# Designing an antibody against butyrophilin-like protein 9

The target is the Ig-like V-type domain of human butyrophilin-like protein 9.

Target sequence: EVEFPCHLWPQLDAQQMEIRWFRSQTFNVVHLYQEQQELPGRQMPAFRNRTKLVKDDIAYGSVVLQLHSIIPSDKGTYGCRF

Starting antibody Fv, with VH and VL each numbered sequentially: VH: EVQLVESGGGLVQPKGSLKLSCAASGFTFHLAAMNWVRQAPGKGLEWVARIDGRSSGSVTYYADSVKDRFTISRDDSQSMLYLQMNNLKTEDTAMYYCVRISKGYWGQGTSVTVSS VL: DIQMTQSPASLSASVGETVTITCRASGNIYNQLAWFQQKQGKSPQLLVYNANKLADGVPSRFSGSGSGTQYSLKINSLQPEDFGSYYCQHHLNYHYTFGGGTKLEIK

Modelled complex:
């Protein structure tokens, strides 16, 4: 399991924001949160069913993406954007 | 059920040291930012220190009144939060609470009395 | 650090009345404000976060409002269990400050 934190500065409520995790480029979607929903249809197939968004502190601008069942092809550079 | 249980309070002389502990259960501790908040007898609440979750680098923040004297730390493997208090002053006398502010989880507090 | 000025310091009211507690920040806190209730001898409990969002399990007679530097907590139709102390608290920039508190007593 690998964790990818994403923090908004200043510390604002992010519940209504789009939050995107990506691999290398922003169009390589690892996980998408938009309009208060997680959108698995927008994920790259390789990540589907392997990601869990921890939203406990989203109202405080903080989220963590968990990636489970790690495989060698997951190696690379990851980012997040609000 | 969420529980935060503080311990380590007591009577200590000025310029002394004390280490407080907080045992956490019922939530994923390493993901949570944790805080210490204190309340002097008959007084209001005063934030003391914060430590970010592990994935956020466990960055620490302090109130000016305790900066350079107190150190907040965590042990995520044991779900423990700590506050090392050095060079204690009588104005540090208070009930100390272990707190996850964003969720409103508060412990019962542990009492610290700094008196000669 | 941003300072919080809370008023009134104490307030007497009867069951069934509506009361309002205010909190003023020394600078814009962008709705990063919470309200807490503390009953005597107990730990504080979260009522409102982000200025106007009710915490889970909190009765709807509580409401928060405000923006910028001026914020309020309103308690409609006071119940016996509502008496105690109330605190505002900002969380902007991870340097937190509580207001001085408001003691709500039964008249």
């Amino acid at each position: 399991e690998v964790e990818f934190p994403c923090h908004l500065w200043p510390q604002l409520d992010a519940q209504q924001m789009e939050i995107r995790w990506f691999r290398s480029q922003t169009f390589n979607v690892v996980h998408l949160y938009q309009e208060q929903q997680e959108l698995p249809g927008r994920q790259m197939p390789a990540f589907r069913n392997r990601t869990k968004l921890v939203k406990d502190d989203i109202a405080y601008g903080s989220v963590v993406l968990q990636l489970h069942s790690i495989i060698p092809s997951d190696k690379g550079t990851y980012g997040c954007r609000f | 059920e969420v529980q935060l249980v503080e311990s380590g309070g007591g009577l200590v002389q000025p310029k002394g040291s004390l280490k407080l502990s907080c045992a956490a259960s019922g939530f994923t501790f390493h993901l949570a930012a944790m805080n210490w908040v204190r309340q002097a007898p008959g007084k209001g609440l005063e934030w003391v220190a914060r430590i970010d979750g592990r994935s956020s680098g466990s960055v620490t923040y302090y109130a000016d009144s305790v900066k350079d004297r107190f150190t907040i730390s965590r042990d995520d493997s044991q779900s423990m939060l700590y506050l090392q208090m050095n060079n204690l002053k009588t104005e540090d006398t208070a009930m100390y609470y272990c707190v996850r502010i964003s969720k409103g989880y508060w412990g019962q507090g542990t009492s610290v009395t700094v008196s000669s | 650090d941003i300072q919080m000025t809370q008023s009134p310091a104490s307030l007497s009211a009867s069951v069934g009345e509506t009361v309002t507690i205010t909190c003023r920040a020394s600078g814009n806190i962008y709705n990063q404000l919470a309200w807490f209730q503390q009953k005597q001898g107990k730990s504080p409990q979260l009522l409102v976060y982000n200025a106007n969002k009710l915490a889970d399990g909190v009765p709807s007679r509580f409401s928060g409002s405000g923006s910028g530097t001026q914020y309020s907590l309103k308690i409609n139709s006071l119940q016996p269990e509502d008496f105690g102390s109330y605190y505002c608290q900002h969380h902007l920039n991870y340097h937190y400050t509580f207001g001085g508190g408001t003691k709500l007593e039964i008249k």

All structures and binding effects here are computed predictions, and none is an experimental result.

## The VH loops

The first trial, VH H30Y in CDR-H1, is predicted to diminish binding relative to the starting design. Tyrosine is larger than histidine and offers different hydrogen bonds, but neither antibody settles reliably on the target, so no particular contact can be blamed. The starting design remains the parent, the best design so far and the base for the next swap.

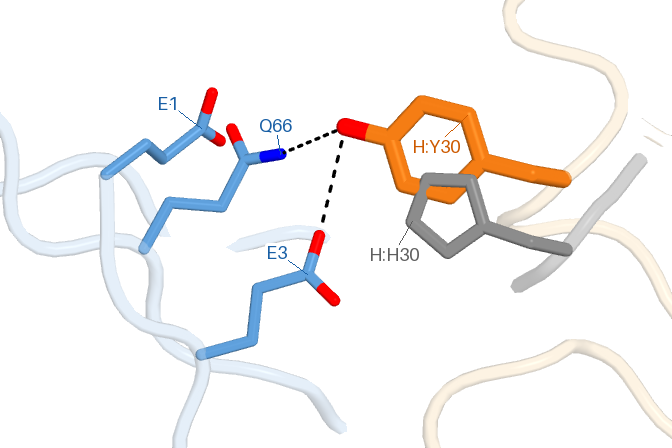
VH H30Y near target E1, E3 and Q66, with the old side chain in gray, the new one in orange and target residues in blue. Only one of the repeated predictions is pictured each time, with dashes for its possible hydrogen bonds; the description keeps to bonds found in a majority of the models.

VH S102G, in CDR-H3, is also predicted to be deleterious. Glycine removes a hydroxyl and frees the backbone, which could make the loop costlier to order. With the placement still uncertain, that is only a guess.

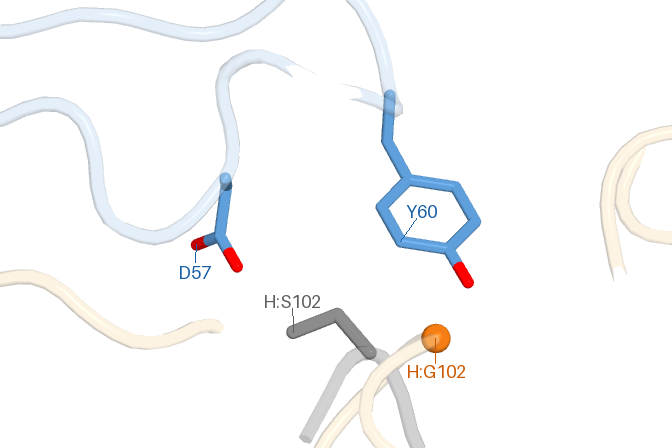
VH S102G with target D57 and Y60.

Back in CDR-H1, the VH L31H variant is predicted to bind worse. A greasy side chain gives way to a polar ring, but there is no dependable model of the complex to show what it would meet. Leucine stays.

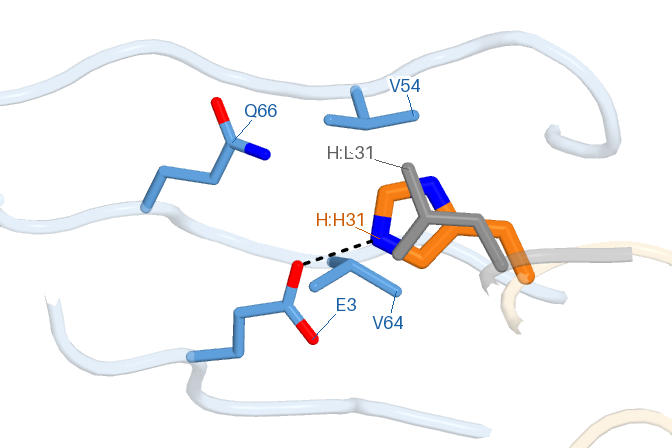
VH L31H with target E3, V54, V64 and Q66.

## CDR-L3 and CDR-L2

VL N93V is predicted to diminish binding. It replaces an amide in CDR-L3 with a branched hydrocarbon, giving up side-chain hydrogen bonding. The docking is again too uncertain to say whether that matters.

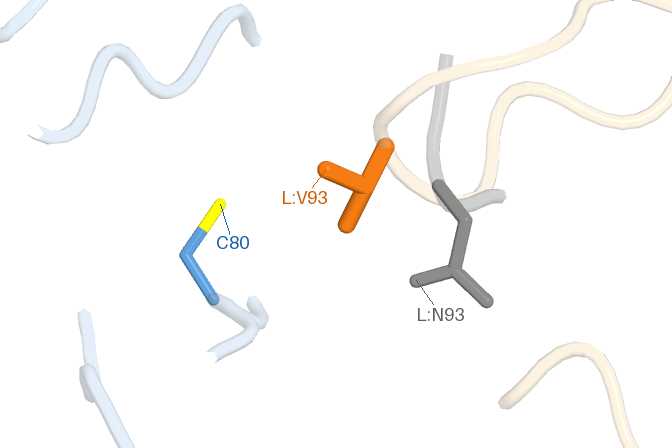
VL N93V with target C80, the old binder laid onto the new pose.

Next door, VL Y94I is predicted to be deleterious. Isoleucine lacks tyrosine's flat ring and hydroxyl, though no trustworthy contacts are available to explain the result. The parent is still the starting design.

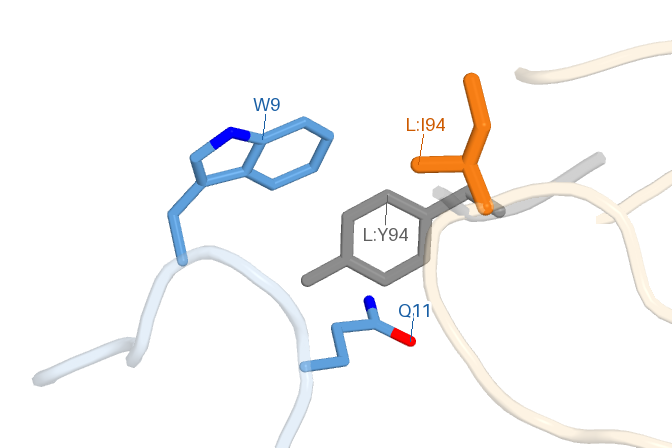
VL Y94I with target W9 and Q11.

VL N50V, in CDR-L2, is predicted to boost binding. The antibody now has a credible position on the target, with the valine resting against target A59 and Y60. A methyl group and an aromatic ring make natural neighbors for valine, whereas asparagine would have to shed water to sit there. This nonpolar match may be what anchors the complex, and the variant becomes the parent.

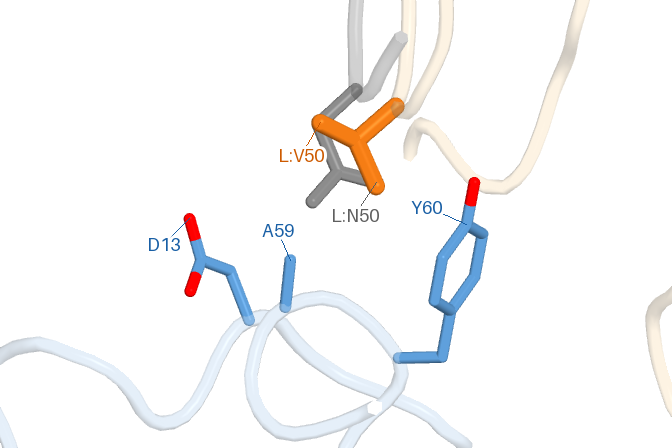
VL N50V with target D13, A59 and Y60.

## Where VH meets target D56 and the valines

With VH K103H, the antibody is predicted to bind far worse. In the parent, this CDR-H3 lysine lies against target D56, and after the swap the complex loses its well-defined arrangement. Histidine is shorter and mostly uncharged, so it is probably a poorer companion for an aspartate.

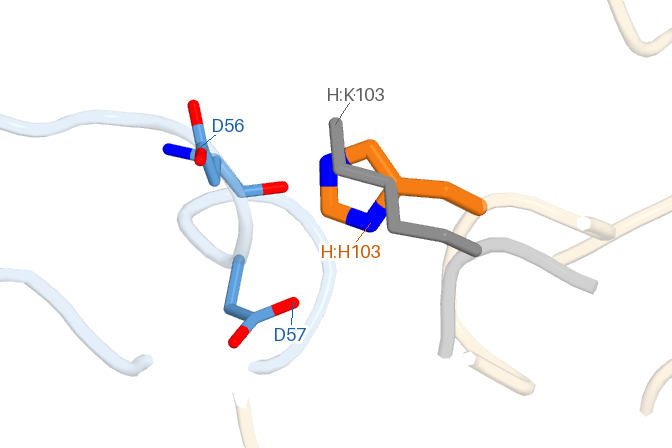
VH K103H with target D56 and D57.

VH L31K is predicted to diminish binding sharply. The parent's leucine nestles against V54 and V64 on the target's strands, while the lysine variant cannot be placed with confidence. Pressing a charge onto a hydrophobic patch is likely costly. A preference for nonpolar side chains would also fit the earlier histidine result, and the parent keeps its leucine.

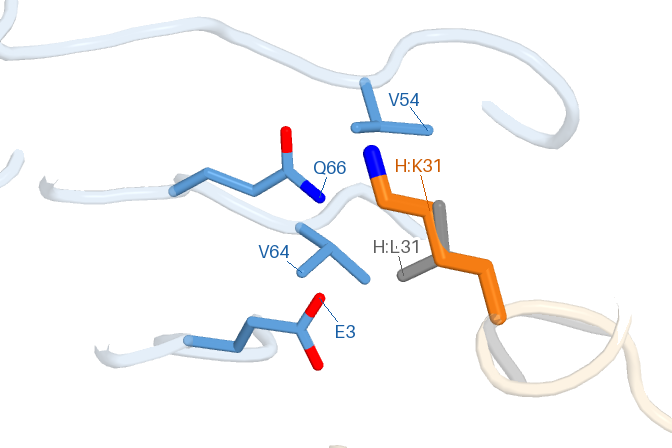
VH L31K with target E3, V54, V64 and Q66, the variant laid onto the earlier design's pose.

## Around target Q11 and Y60

In CDR-L3, VL H91L is predicted to be beneficial. Like the histidine before it, leucine touches target Y60, but the backbone at this position now also hydrogen-bonds to target Q11. Meanwhile, VL Y94 loses its contact with that glutamine. Since the new bond comes from the main chain, leucine probably helps indirectly, fitting beside the ring in a way that positions the loop. The swap joins VL N50V in the parent.

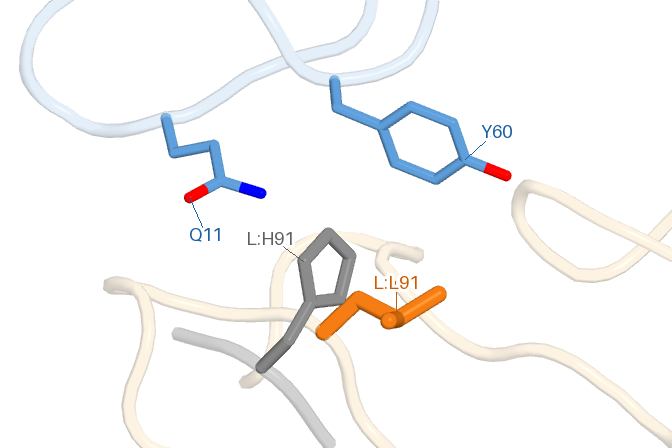
VL H91L with target Q11 and Y60.

The next trial, VL Q32G in CDR-L1, is predicted to be strongly deleterious. The glutamine hydrogen-bonds to target Q11 and to the backbone of target A59, while leaning against target Q11 and Y60. Glycine keeps no lasting contact. VL Y94 regains its touch on target Q11, but the backbone bond from VH S102 to target Y60 disappears, as does the salt bridge from VL K53 to target D13. The glutamine seems to tie together separate target loops and steady the surrounding interface.

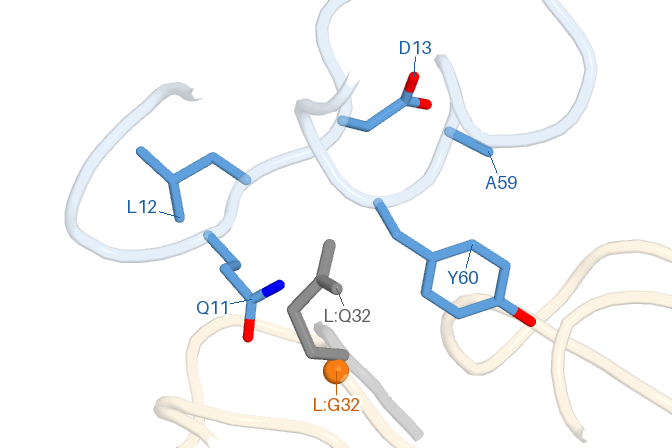
VL Q32G with target Q11, L12, D13, A59 and Y60.

The VH S102T variant is predicted to bind better. Threonine preserves serine's hydrogen bond to target D57 and its contact with target Y60. It also fits closely against target D57, although the backbone bond to target Y60 is lost. The extra methyl may fill space and restrain CDR-H3 without sacrificing the hydroxyl, a reading that agrees with glycine's poorer showing here. Threonine is carried forward into the new parent.

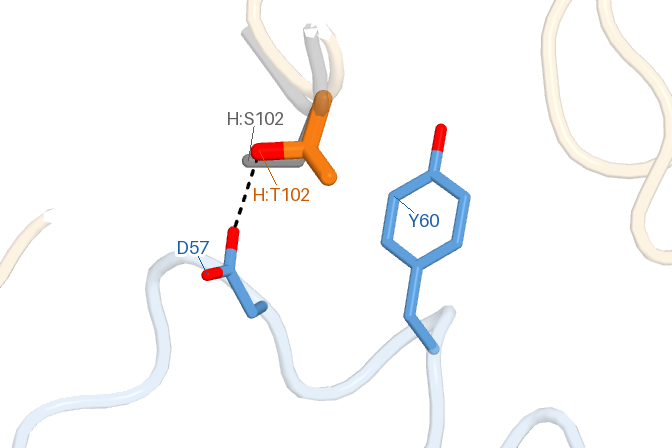
VH S102T with target D57 and Y60.

VL L92E is predicted to diminish binding by a wide margin. Leucine sits snugly against target Q11, which glutamate only grazes. VL Q32 also loses its hydrogen bond to target Q11 and its contact with target Y60, and the VL L91 backbone lets go of target Q11. A carboxylate that prefers water may pull this cluster apart, so leucine is retained.

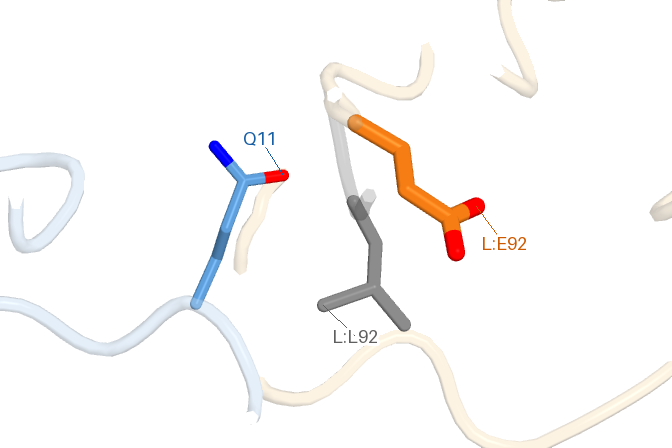
VL L92E with target Q11.

## The VL framework and loops beside target A59 and Y60

At a framework position just before CDR-L2, VL Y49R is predicted to be deleterious. Tyrosine and arginine both merely brush target A59 and Y60, so the contacts do not explain the difference. The parent keeps tyrosine.

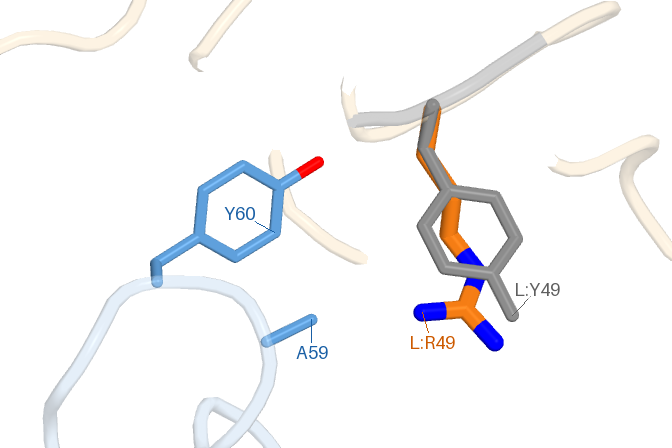
VL Y49R with target A59 and Y60.

VL Q32G returns, now on the parent carrying VH T102, and is again predicted to bind far worse. The glutamine's links to target Q11, A59 and Y60 vanish. VH T102 no longer fits closely against target D57, and VL L92 slips off target Q11. New contacts do form: VH R100 makes a salt bridge with target D57, VL Y30 meets target P10, and VL Y49 meets target Y60. These apparently cannot make up for the missing glutamine.

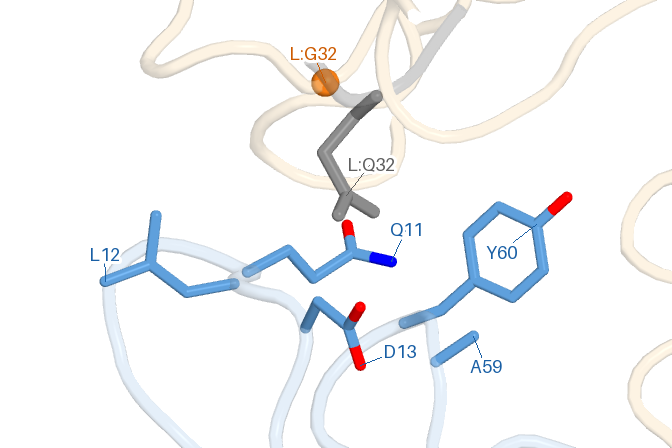
VL Q32G with target Q11, L12, D13, A59 and Y60.

VL L91F is predicted to diminish binding. Phenylalanine keeps both the backbone bond to target Q11 and the contact with target Y60, so the visible changes lie elsewhere. VH T102 trades its close fit against target D57 for a backbone bond to target Y60. VL Y49 moves against target Y60, and VL L92 leaves target Q11. The bulkier ring may be nudging its neighbors out of place.

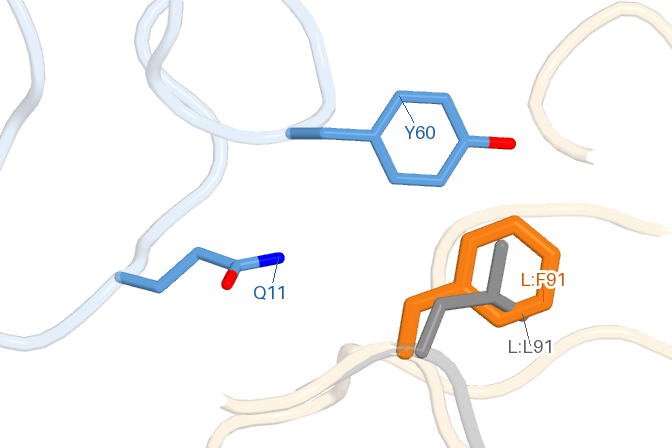
VL L91F with target Q11 and Y60.

At the same position, VL L91V is predicted to be neutral. Valine maintains leucine's interactions with target Q11 and Y60. VH T102 adds a backbone bond to target Y60 and VL Y30 reaches target P10, with no clear net gain. The position appears to suit aliphatic side chains better than the rings of histidine or phenylalanine. With nothing to separate valine from leucine, the parent is unchanged.

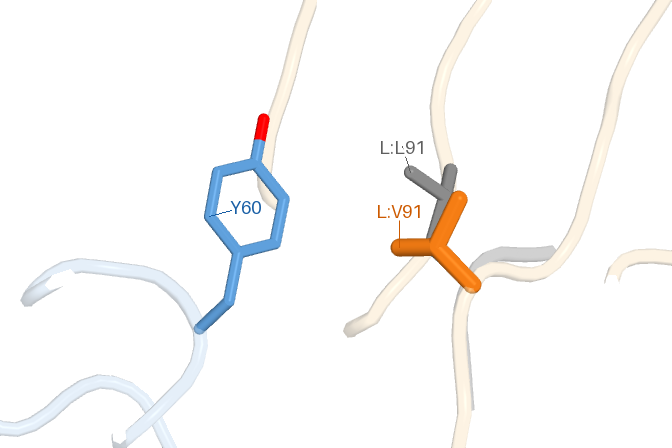
VL L91V with target Y60.

The VL Y49W variant is predicted to bind worse. Tryptophan makes firmer contact with target A59 than tyrosine does, and VH K103 gains a salt bridge with target D56, but VL K53 loses its salt bridge with target D13. The larger ring may disturb CDR-L2. Arginine is unfavorable without that loss, however, so the contacts leave the preference for tyrosine partly unexplained.

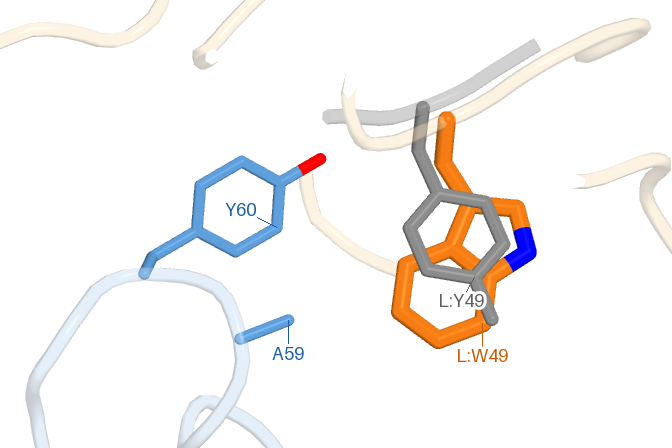
VL Y49W with target A59 and Y60.

## The whole interface

The best design overall carries VH S102T and VL N50V/H91L. It is predicted to bind far better than the starting antibody, although its modelled interface is only moderately certain.

Final sequences: VH: EVQLVESGGGLVQPKGSLKLSCAASGFTFHLAAMNWVRQAPGKGLEWVARIDGRSSGSVTYYADSVKDRFTISRDDSQSMLYLQMNNLKTEDTAMYYCVRITKGYWGQGTSVTVSS VL: DIQMTQSPASLSASVGETVTITCRASGNIYNQLAWFQQKQGKSPQLLVYVANKLADGVPSRFSGSGSGTQYSLKINSLQPEDFGSYYCQHLLNYHYTFGGGTKLEIK

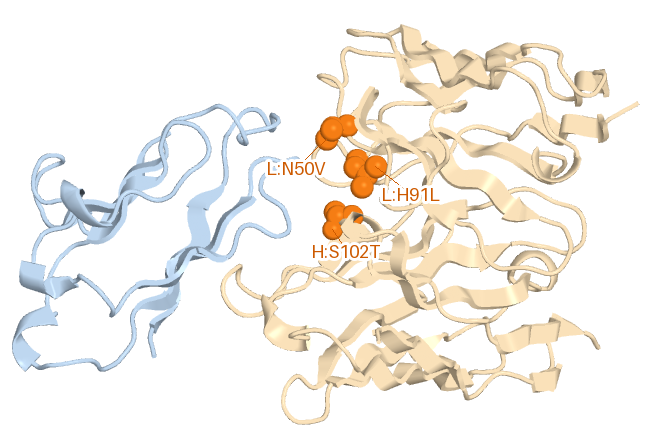
The final complex, with the target in pale blue, the binder in pale orange and the side chains that differ from the start as orange spheres.

The predictions favor a binder built around target Q11, A59 and Y60. VL Q32 spans these residues with its amide side chain, and aliphatic residues surround it: valine at VL 50, leucine or valine at VL 91, and leucine at VL 92. On VH, they favor leucine at 31 against target V54 and V64, threonine at 102 for a hydrogen bond to target D57, and lysine at 103 beside target D56.

Other modelled contacts extend this core. VH R100 and VL K53 form salt bridges with target D56 and D13, respectively, while VH H30 and S56 hydrogen-bond to target E3 and H7. VL N93 and Y94 lie against target W9. Of these, VH R100, VH S56 and VL K53 are never swapped, so their importance is untested.

The predictions argue against glycine at VL 32 or VH 102, a polar or charged replacement at VH 31, a negative charge at VL 92, histidine at VH 103, and rings at VL 91. Tyrosine is preferred to arginine or tryptophan at VL 49. Overall, they favor modest nonpolar side chains that fit around target Y60 while leaving the neighboring hydrogen bonds to target Q11 and D57 intact.